# Reshaping a minibinder for a tRNA methyltransferase

The site on this Bacteroidota tRNA (guanosine(18)-2'-O)-methyltransferase poses a mixed chemical problem: hydrophobic side chains lie among charges and exposed backbone groups. A binder has to cover the greasy parts without stranding polar atoms away from water. Here a 79-residue minibinder approaches it with two helices.

Target sequence: MFVIEGPREIRLALKGGYRIESLYFCPELITTREAEQAIDEAGNAEQIQLTLPVFEKLAYRKSTGGLLAVALMKPQGLEQLQLGKKPLLLICEGVEKPGNLGALLRTADAARLDGLIICDPKADFYNPNVIRSSVGCVFTQPVAAASSEETIAWLRQNKIKIYATALSASVRYDTVDFTRPSALIMGTEATGLKDEWLAASDQNIIIPMRGEIDSMNVSAAAAVVVFEAARQRGFA

Starting binder: GLGDFLKFALETLMLAYLETQGKDPELQKAAAKAIRAMLEQLYPEFSEARKKRIMDRLQEVASDPNPDVDAVVEELKNQ

Here is the predicted structure of the unmutated complex.
Amino acid sequence: MFVIEGPREIRLALKGGYRIESLYFCPELITTREAEQAIDEAGNAEQIQLTLPVFEKLAYRKSTGGLLAVALMKPQGLEQLQLGKKPLLLICEGVEKPGNLGALLRTADAARLDGLIICDPKADFYNPNVIRSSVGCVFTQPVAAASSEETIAWLRQNKIKIYATALSASVRYDTVDFTRPSALIMGTEATGLKDEWLAASDQNIIIPMRGEIDSMNVSAAAAVVVFEAARQRGFA
Amino acid sequence: GLGDFLKFALETLMLAYLETQGKDPELQKAAAKAIRAMLEQLYPEFSEARKKRIMDRLQEVASDPNPDVDAVVEELKNQ
């Protein structure tokens, strides 16, 4: 189980097919149409009135709109991903900070990717900081957590080309045809990609750097490559 | 940290108890359910047994009129 604070995030969780078990509300704080809509949309949840002091104590965020939900976590295995005909995937070999995961989620949501896969079986998509930094899109963006080995095998089974970001043996990212089933693989800023991803890569890719700095923040680099792929696909 | 969460959790359950002078077990149960969900969300690595011990102890102490909050927090941190 996990907690969702605020009407916007609750409505996104409902849109994402999450089961809300309980909806906690404080009547004095229900002042917006968005909060009323969240209550209506969560109509099957147990509705629990809290007193103002108890609600304010429970609320982590200053402005929760008088709503807090308890929801059931979803399975996050690779089998949960539903691939289109020409899937586009973003894959990160670990994520060191919740803020980077939130940014990756927002990029994946904005491009409507078939999946964001974190190659860390212990990835925590339900961390409150991830929920907040993703602006709730963690609930609607298809996600999975798995090992790198498991993910590589799964990509091969689904006939998806692997494009690893690397400094060596690479071509410019904008010269690669991303209109076919494609996985874009990002390493961590600290360690880059492990050898198993470089060995599995069908073609290494690079963003050319023209300034004094030879690297880019991982979430920014992911956005650049993801949206080149989206451009090639006509933003469809 | 865990200590800050445990203090927050105990203070919240105590507040739910005091708001009703112990006469509304449904408000106390509701607050405990929310705290349990936060515990599962923040500490997914804890065993079910450890989470249960934490919640049972917190709920037991929440009805104490004068608990040693810091002592209970340190007790639960060291399990």
């Amino acid at each position: 189980m996990f907690v969702i604070e605020g009407p916007r995030e609750i409505r996104l969780a409902l849109k994402g097919g999450y089961r809300i078990e309980s909806l906690y509300f404080c009547p004095e704080l229900i002042t917006t149409r968005e909060a009323e809509q969240a209550i209506d949309e969560a109509g099957n949840a147990e509705q629990i009135q809290l007193t103002l002091p108890v609600f304010e104590k429970l609320a982590y965020r200053k402005s929760t709109g008088g709503l807090l939900a308890v929801a059931l976590m979803k399975p996050q295995g690779l089998e949960q991903l539903q691939l289109g005909k020409k899937p586009l995937l973003l894959i990160c070999e670990g994520v060191e900070k919740p803020g980077n995961l939130g940014a990756l989620l927002r990029t994946a949501d904005a491009a409507r990717l078939d999946g964001l896969i974190i190659c860390d079986p212990k990835a925590d998509f339900y961390n409150p900081n991830v929920i907040r930094s993703s602006v709730g899109c963690v609930f609607t963006q298809p996600v999975a957590a798995a090992s790198s080995e498991e993910t590589i095998a799964w990509l091969r089974q689904n006939k998806i080309k692997i494009y690893a970001t690397a400094l060596s043996a690479s071509v410019r990212y904008d010269t690669v045809d991303f209109t076919r089933p494609s996985a874009l693989i990002m390493g961590t800023e600290a360690t880059g990609l492990k050898d198993e991803w470089l060995a599995a890569s069908d073609q290494n890719i690079i963003i050319p750097m023209r300034g004094e700095i030879d690297s880019m923040n991982v979430s920014a680099a992911a956005a650049v490559v993801v949206f080149e792929a989206a451009r090639q696909r006509g933003f469809a | 940290g865990l200590g800050d969460f445990l203090k927050f959790a105990l203070e919240t359950l105590m507040l739910a108890y005091l708001e009703t002078q112990g006469k509304d077990p449904e408000l106390q149960k509701a607050a405990a359910k929310a705290i349990r969900a936060m515990l599962e969300q923040l500490y997914p690595e804890f065993s079910e047994a450890r989470k249960k011990r934490i919640m049972d102890r917190l709920q037991e102490v929440a009805s104490d009129p004068n608990p040693d909050v810091d002592a209970v927090v340190e007790e639960l941190k060291n399990q």

All structures and effects on binding here are computed rather than measured, and reflect how a structure prediction model judges the interface. Each mutant is made from, and compared with, the working design, meaning the best one so far. Target residues are labelled as such, and all others belong to the binder.

## A37E + E40R

A37E + E40R is predicted to be severely damaging, leaving no reliable binding pose. In the starting design, A37 on helix 2 nestles against target M1, F2 and V70, while E40 hydrogen-bonds to the backbone of target M1. A carboxylate probably fits that hydrophobic spot poorly, though the charge reversal at 40 may also contribute.

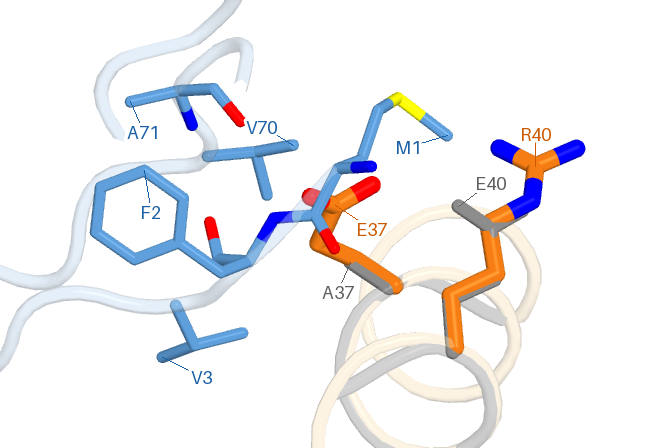
A37E + E40R laid onto the earlier pose near target M1, F2 and V70, with old side chains gray, new ones orange and target residues blue. Here and below, any dashes link polar atoms that lie close in one sampled model; the text follows the consensus of the predictions, so the two can differ.

## F8K + L18K + K33H

The predicted effect of F8K + L18K + K33H is strongly negative, and the binder cannot be placed with confidence. Beforehand, F8 on helix 1 rests against target K57 and L58, K33 forms salt bridges with target E21 and E46, and L18 has no consistent contact. Lysine at 8 could repel target K57, and a mostly neutral histidine would be a weak partner for the glutamates.

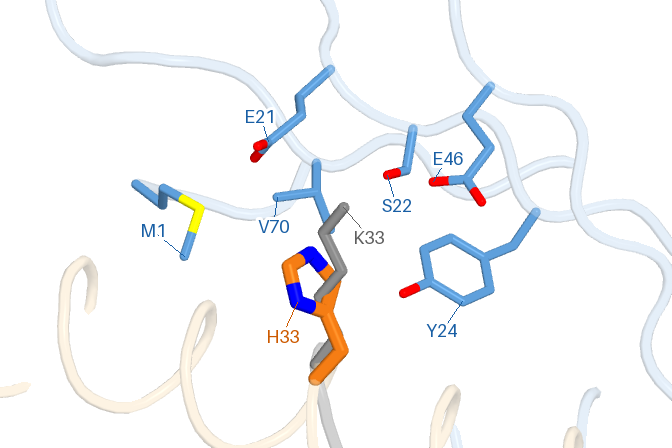
K33H overlaid on the earlier pose beside target E21, S22 and E46.

## F8Q + E40D

F8Q + E40D is predicted to be advantageous. Q8 trades the ring's nonpolar contacts for a hydrogen bond to the backbone of target K57. The shorter D40 only grazes target M1 and M73 in this model, while E19 gains a hydrogen bond to target T51. The new polar contacts plausibly outweigh the loss, although neither swap is tested alone. Both enter the working design.

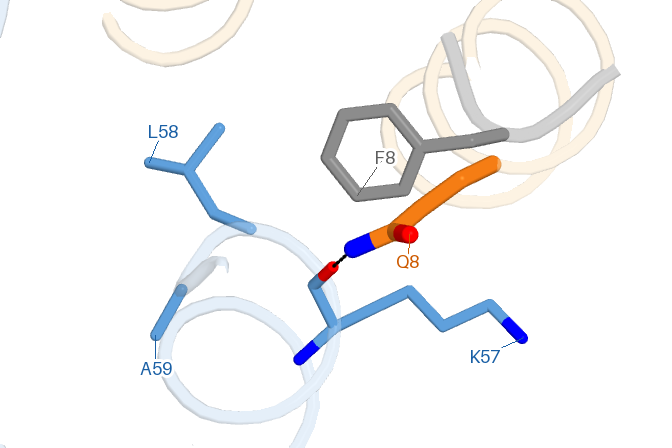
F8Q beside target K57, L58 and A59.

## E19Q + L27A + Q41S

For E19Q + L27A + Q41S, the predicted effect is large and negative. Q41 on helix 2 lies against target F2, V3 and P128 and hydrogen-bonds to the backbones of target V3 and Y126. Serine keeps the bond to target V3 but seems too short to span both segments. Q19 also loses the bond to target T51, and A27 gives up contact with target L50, so the cost may be shared.

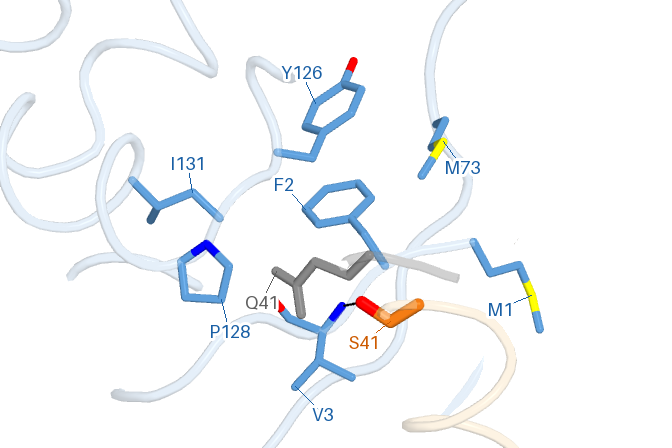
Q41S among target F2, V3, Y126 and P128.

## Q8F + L15E + A34L

Q8F + L15E + A34L is predicted to be highly damaging. L34 adds target V3 and L68 to alanine's contacts with target Y24 and L58, but nearby A30 loses its backbone hydrogen bond to target Y24. The extra bulk may shift helix 2. Meanwhile, F8 forfeits the bond to target K57, and E15 puts a charge against nonpolar target P53 and V54.

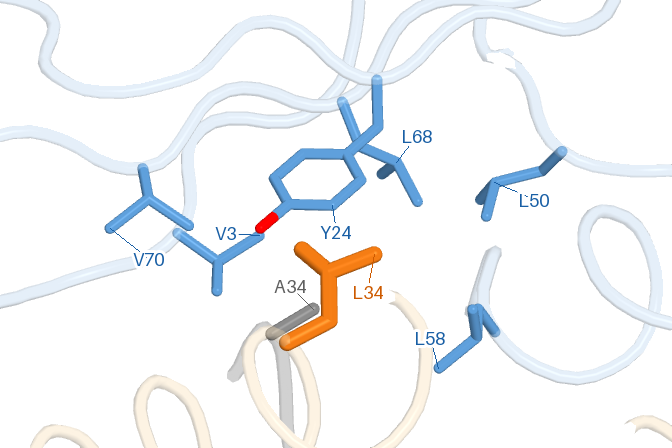
A34L with target V3, Y24, L58 and L68.

## A34T + Q41M

A strongly negative effect is predicted for A34T + Q41M. Methionine covers much the same surface as Q41, but has no amide to bond with the backbones of target V3 and Y126. The branched T34 keeps contact with target L58 and loses target Y24. Filling the space at 41 may be insufficient, though the threonine could also be responsible.

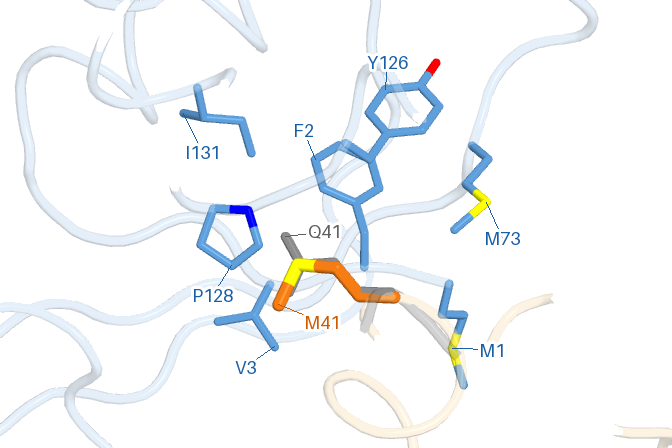
Q41M near target F2, V3, Y126 and P128.

## L18V + E26A + M38R

The predicted effect of L18V + E26A + M38R is positive. M38 on helix 2 offers only nonpolar contact with target V3 and L58. Arginine lies along target V3 and Y60, forms a salt bridge with target E5 and hydrogen-bonds to the backbone of target L58. Its hydrocarbon stem and charged tip suit this mixed surface, making it the likeliest contributor, since positions 18 and 26 have no lasting target contact. All three swaps carry forward.

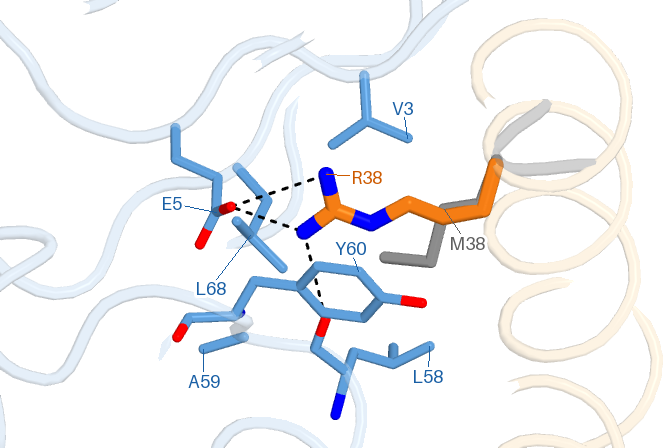
M38R with target V3, E5, L58 and Y60.

## L2F + E11D + I35L

L2F + E11D + I35L is predicted to be tolerated, with essentially no change. Position 2 stays out of the interface, and leucine at 35 meets target L58 just as isoleucine does. D11 loses the salt bridge to target K57, suggesting that this pair adds little, although new contacts from L27 could compensate. The working design stays as it is.

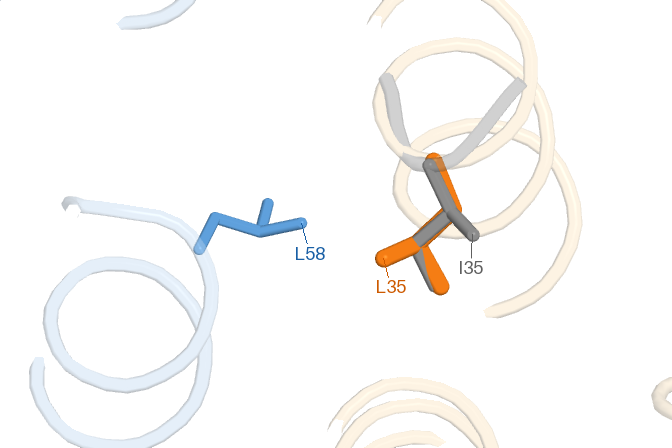
I35L next to target L58.

## R36N + R38E + L42F

R36N + R38E + L42F is predicted to be very damaging, and no dependable pose emerges. Glutamate at 38 would face target E5 with a like charge where arginine makes a salt bridge. Phenylalanine may also crowd the space L42 occupies against target Y60 and P128. R36 only brushes target M1, so it is a weaker suspect.

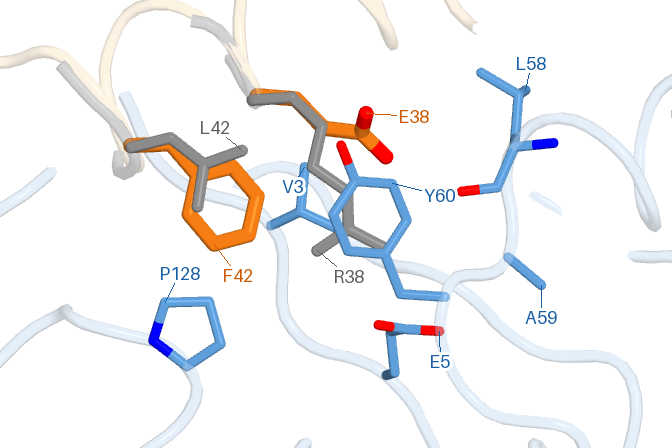
R38E + L42F placed on the earlier pose near target E5, Y60 and P128.

## K33P + A37T + R38V

With K33P + A37T + R38V, the predicted effect is sharply negative and the binder's placement is uncertain. Proline removes the lysine that pairs with target E21 and E46, and may distort helix 2. Threonine adds a polar branch at the hydrophobic contact of A37, while valine cannot reproduce the polar bonds of R38. Any of these could account for the result.

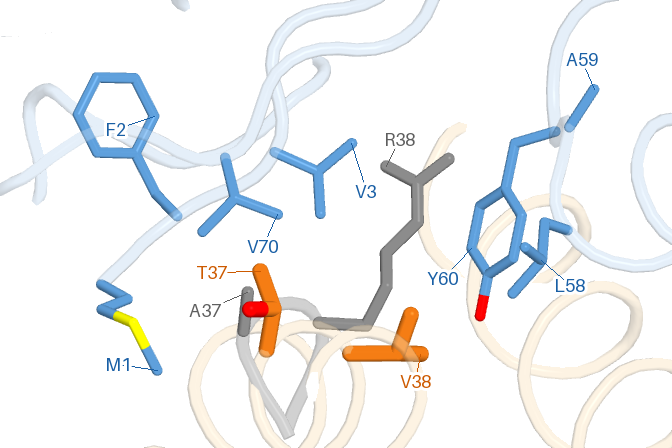
A37T + R38V superimposed on the earlier pose with target F2, V3, Y60 and V70.

## A16F + A37V + P44R

A16F + A37V + P44R is predicted to be damaging. Yet each new side chain gains contacts: F16 meets target L50 and V54, V37 adds target V3, and R44, in a loop, forms a salt bridge with target D124. Elsewhere, some hydrogen bonds appear along helix 1, while those from helix 2 to target M1, S22 and Y24 disappear. The added bulk may unseat helix 2 enough to outweigh the gains.

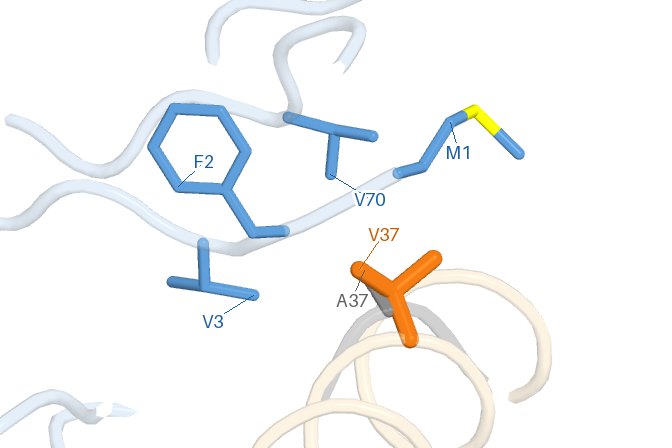
A37V against target M1, F2, V3 and V70.

## I35K + D40V + Q41V

The prediction for I35K + D40V + Q41V is a large negative effect. V41 still touches target F2 and Y126 but cannot make glutamine's hydrogen bonds, and V40 loses the bond that D40 makes to the target M1 backbone in the current working design. K35 gains a bond to the backbone of target K57, but brings a charge near target L58. Lost backbone recognition is a plausible explanation.

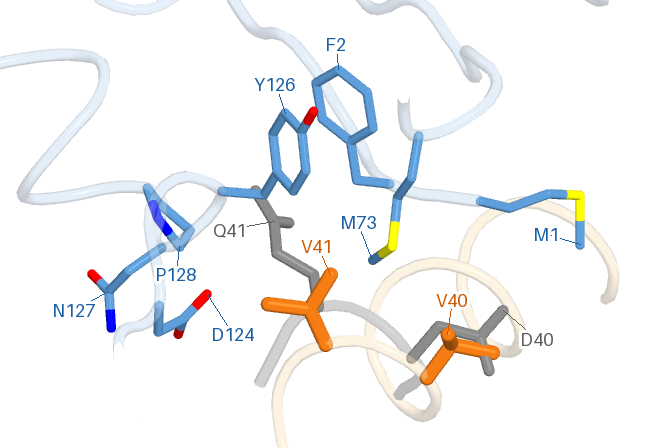
D40V + Q41V near target M1, F2, Y126 and N127.

## E11Q + L15Q + R36L

E11Q + L15Q + R36L is predicted to be tolerated, leaving things about level. Q11 gives up the salt bridge to target K57, again with no evident net cost. Q15 retains leucine's contacts with target P53 and V54, so a neutral polar side chain appears acceptable there. Position 36 remains at the fringe by target M1. None of these swaps is kept.

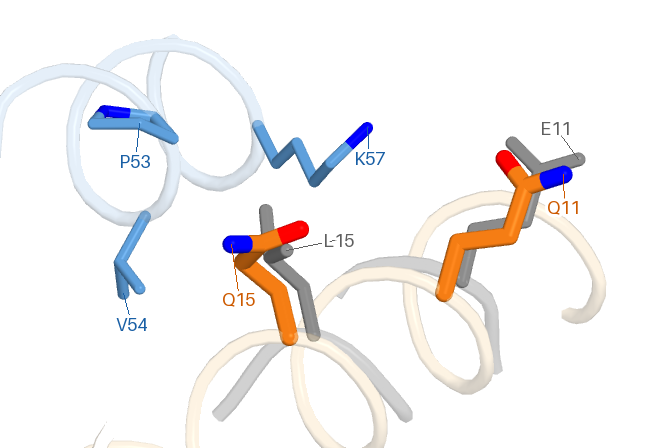
E11Q + L15Q beside target P53, V54 and K57.

## E11L + E19Q + R38Y

A negative effect is predicted for E11L + E19Q + R38Y. Tyrosine fits against target V3, L58 and Y60 and bonds to the target Y60 backbone, but offers target E5 a neutral hydrogen bond in place of a salt bridge. Q19 keeps its bond to target T51 here, and L11 touches target K57 without an ion pair. Since other mutants tolerate losing that pair, the missing charge at 38 is the likelier cause.

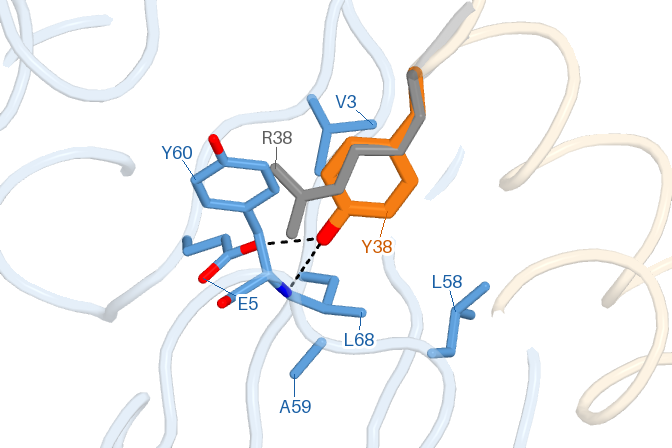
R38Y among target V3, E5, L58 and Y60.

## E11D + M14R

The predicted effect of E11D + M14R is neutral. Neither methionine nor arginine at 14 engages the target consistently, and the shorter D11 hardly reaches target K57. This strengthens the inference that the E11 salt bridge is dispensable. The working design is unchanged.

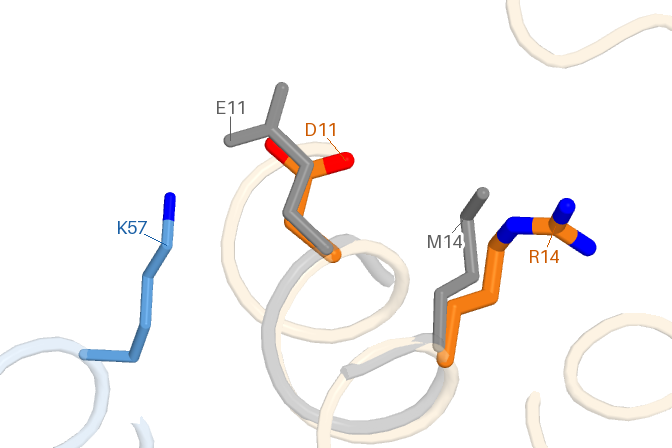
E11D + M14R with target K57.

## F5S + L15E + R38M

F5S + L15E + R38M is predicted to be severely damaging, with no trustworthy pose. Methionine cannot pair with target E5, but earlier designs dock with M38, so that reversion seems an incomplete explanation. E15 would place a charge by target P53 and V54. F5 only skims target Y60, though its ring might help stabilize the binder's own fold.

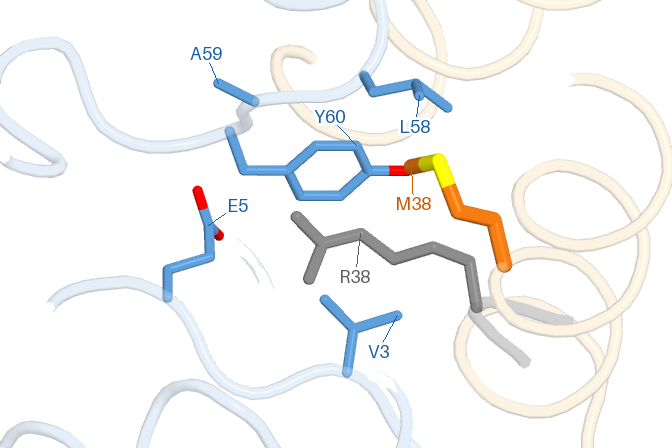
R38M laid onto the earlier pose beside target V3, E5 and Y60.

## L27F + A30S + Q41V

L27F + A30S + Q41V has a strongly negative predicted effect, and the model settles on no convincing complex. Valine removes the amide that links the backbones of target V3 and Y126. A30 sits close to target Y24 and I48, where even serine might be awkward, and F27 adds bulk near target Q49 and L50. The result matches the other Q41 replacements without isolating that position.

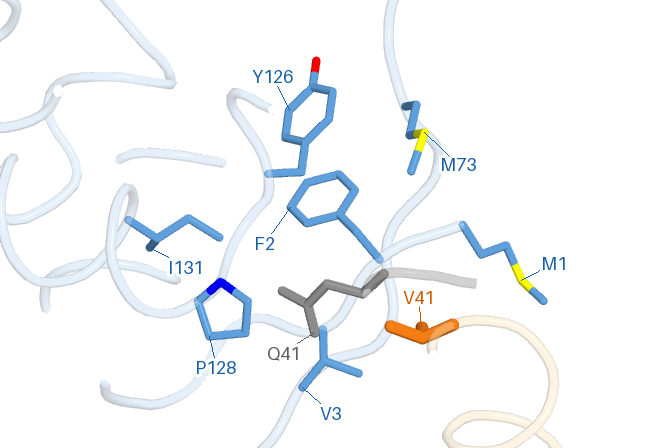
Q41V with target F2, V3, Y126 and P128.

## A9S + L10Y + A31V

A9S + L10Y + A31V is predicted to be advantageous. Positions 9 and 10 on helix 1 make no persistent target contact before or after. On helix 2, position 31 goes from a glancing contact with target L58 to equally light ones with target Y24, L50 and V54. These contacts do not explain the gain. All three swaps join the working design.

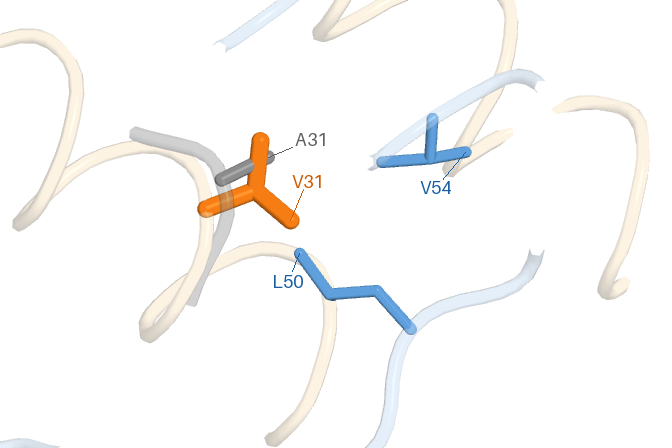
A31V near target L50 and V54.

## The resulting design

The best design overall carries F8Q + A9S + L10Y + L18V + E26A + A31V + M38R + E40D. Its interface is confidently modelled and is predicted to be far better than that of the starting binder.

Final binder: GLGDFLKQSYETLMLAYVETQGKDPALQKAVAKAIRARLDQLYPEFSEARKKRIMDRLQEVASDPNPDVDAVVEELKNQ

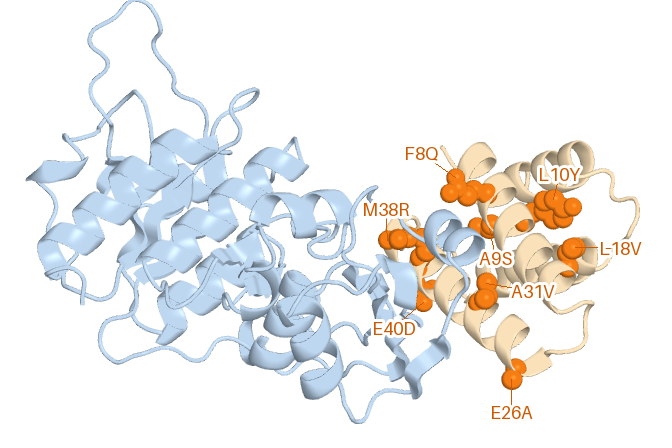
The final complex, with the target pale blue, the binder pale orange and side chains that differ from the start shown as orange spheres.

## What this target wants from a binder

The predictions favor a closely seated helix 2 with long polar side chains reaching specific partners. That means glutamine at 41 to bridge the backbones of target V3 and Y126, arginine at 38 for target E5 and the target L58 backbone, and lysine at 33 for target E21 and S22. Alanines at 30, 34 and 37 appear to allow the close approach, while D40 bonds to the target M1 backbone and L42 covers target P128.

On helix 1, the favored design has glutamine at 8 bonding to the target K57 backbone, an uncharged residue at 15 over target P53 and V54, and glutamate at 19 bonding to target T51. Positions 11 and 14 look permissive.

Because the swaps come in groups, these preferences are inferences. Still, the predictions argue against extra bulk at 34 or 37, acids at 15, 37 or 38, proline within helix 2, and losing the amide at 41. They favor preserving the hydrogen bonds of helix 2 over adding contacts at their expense.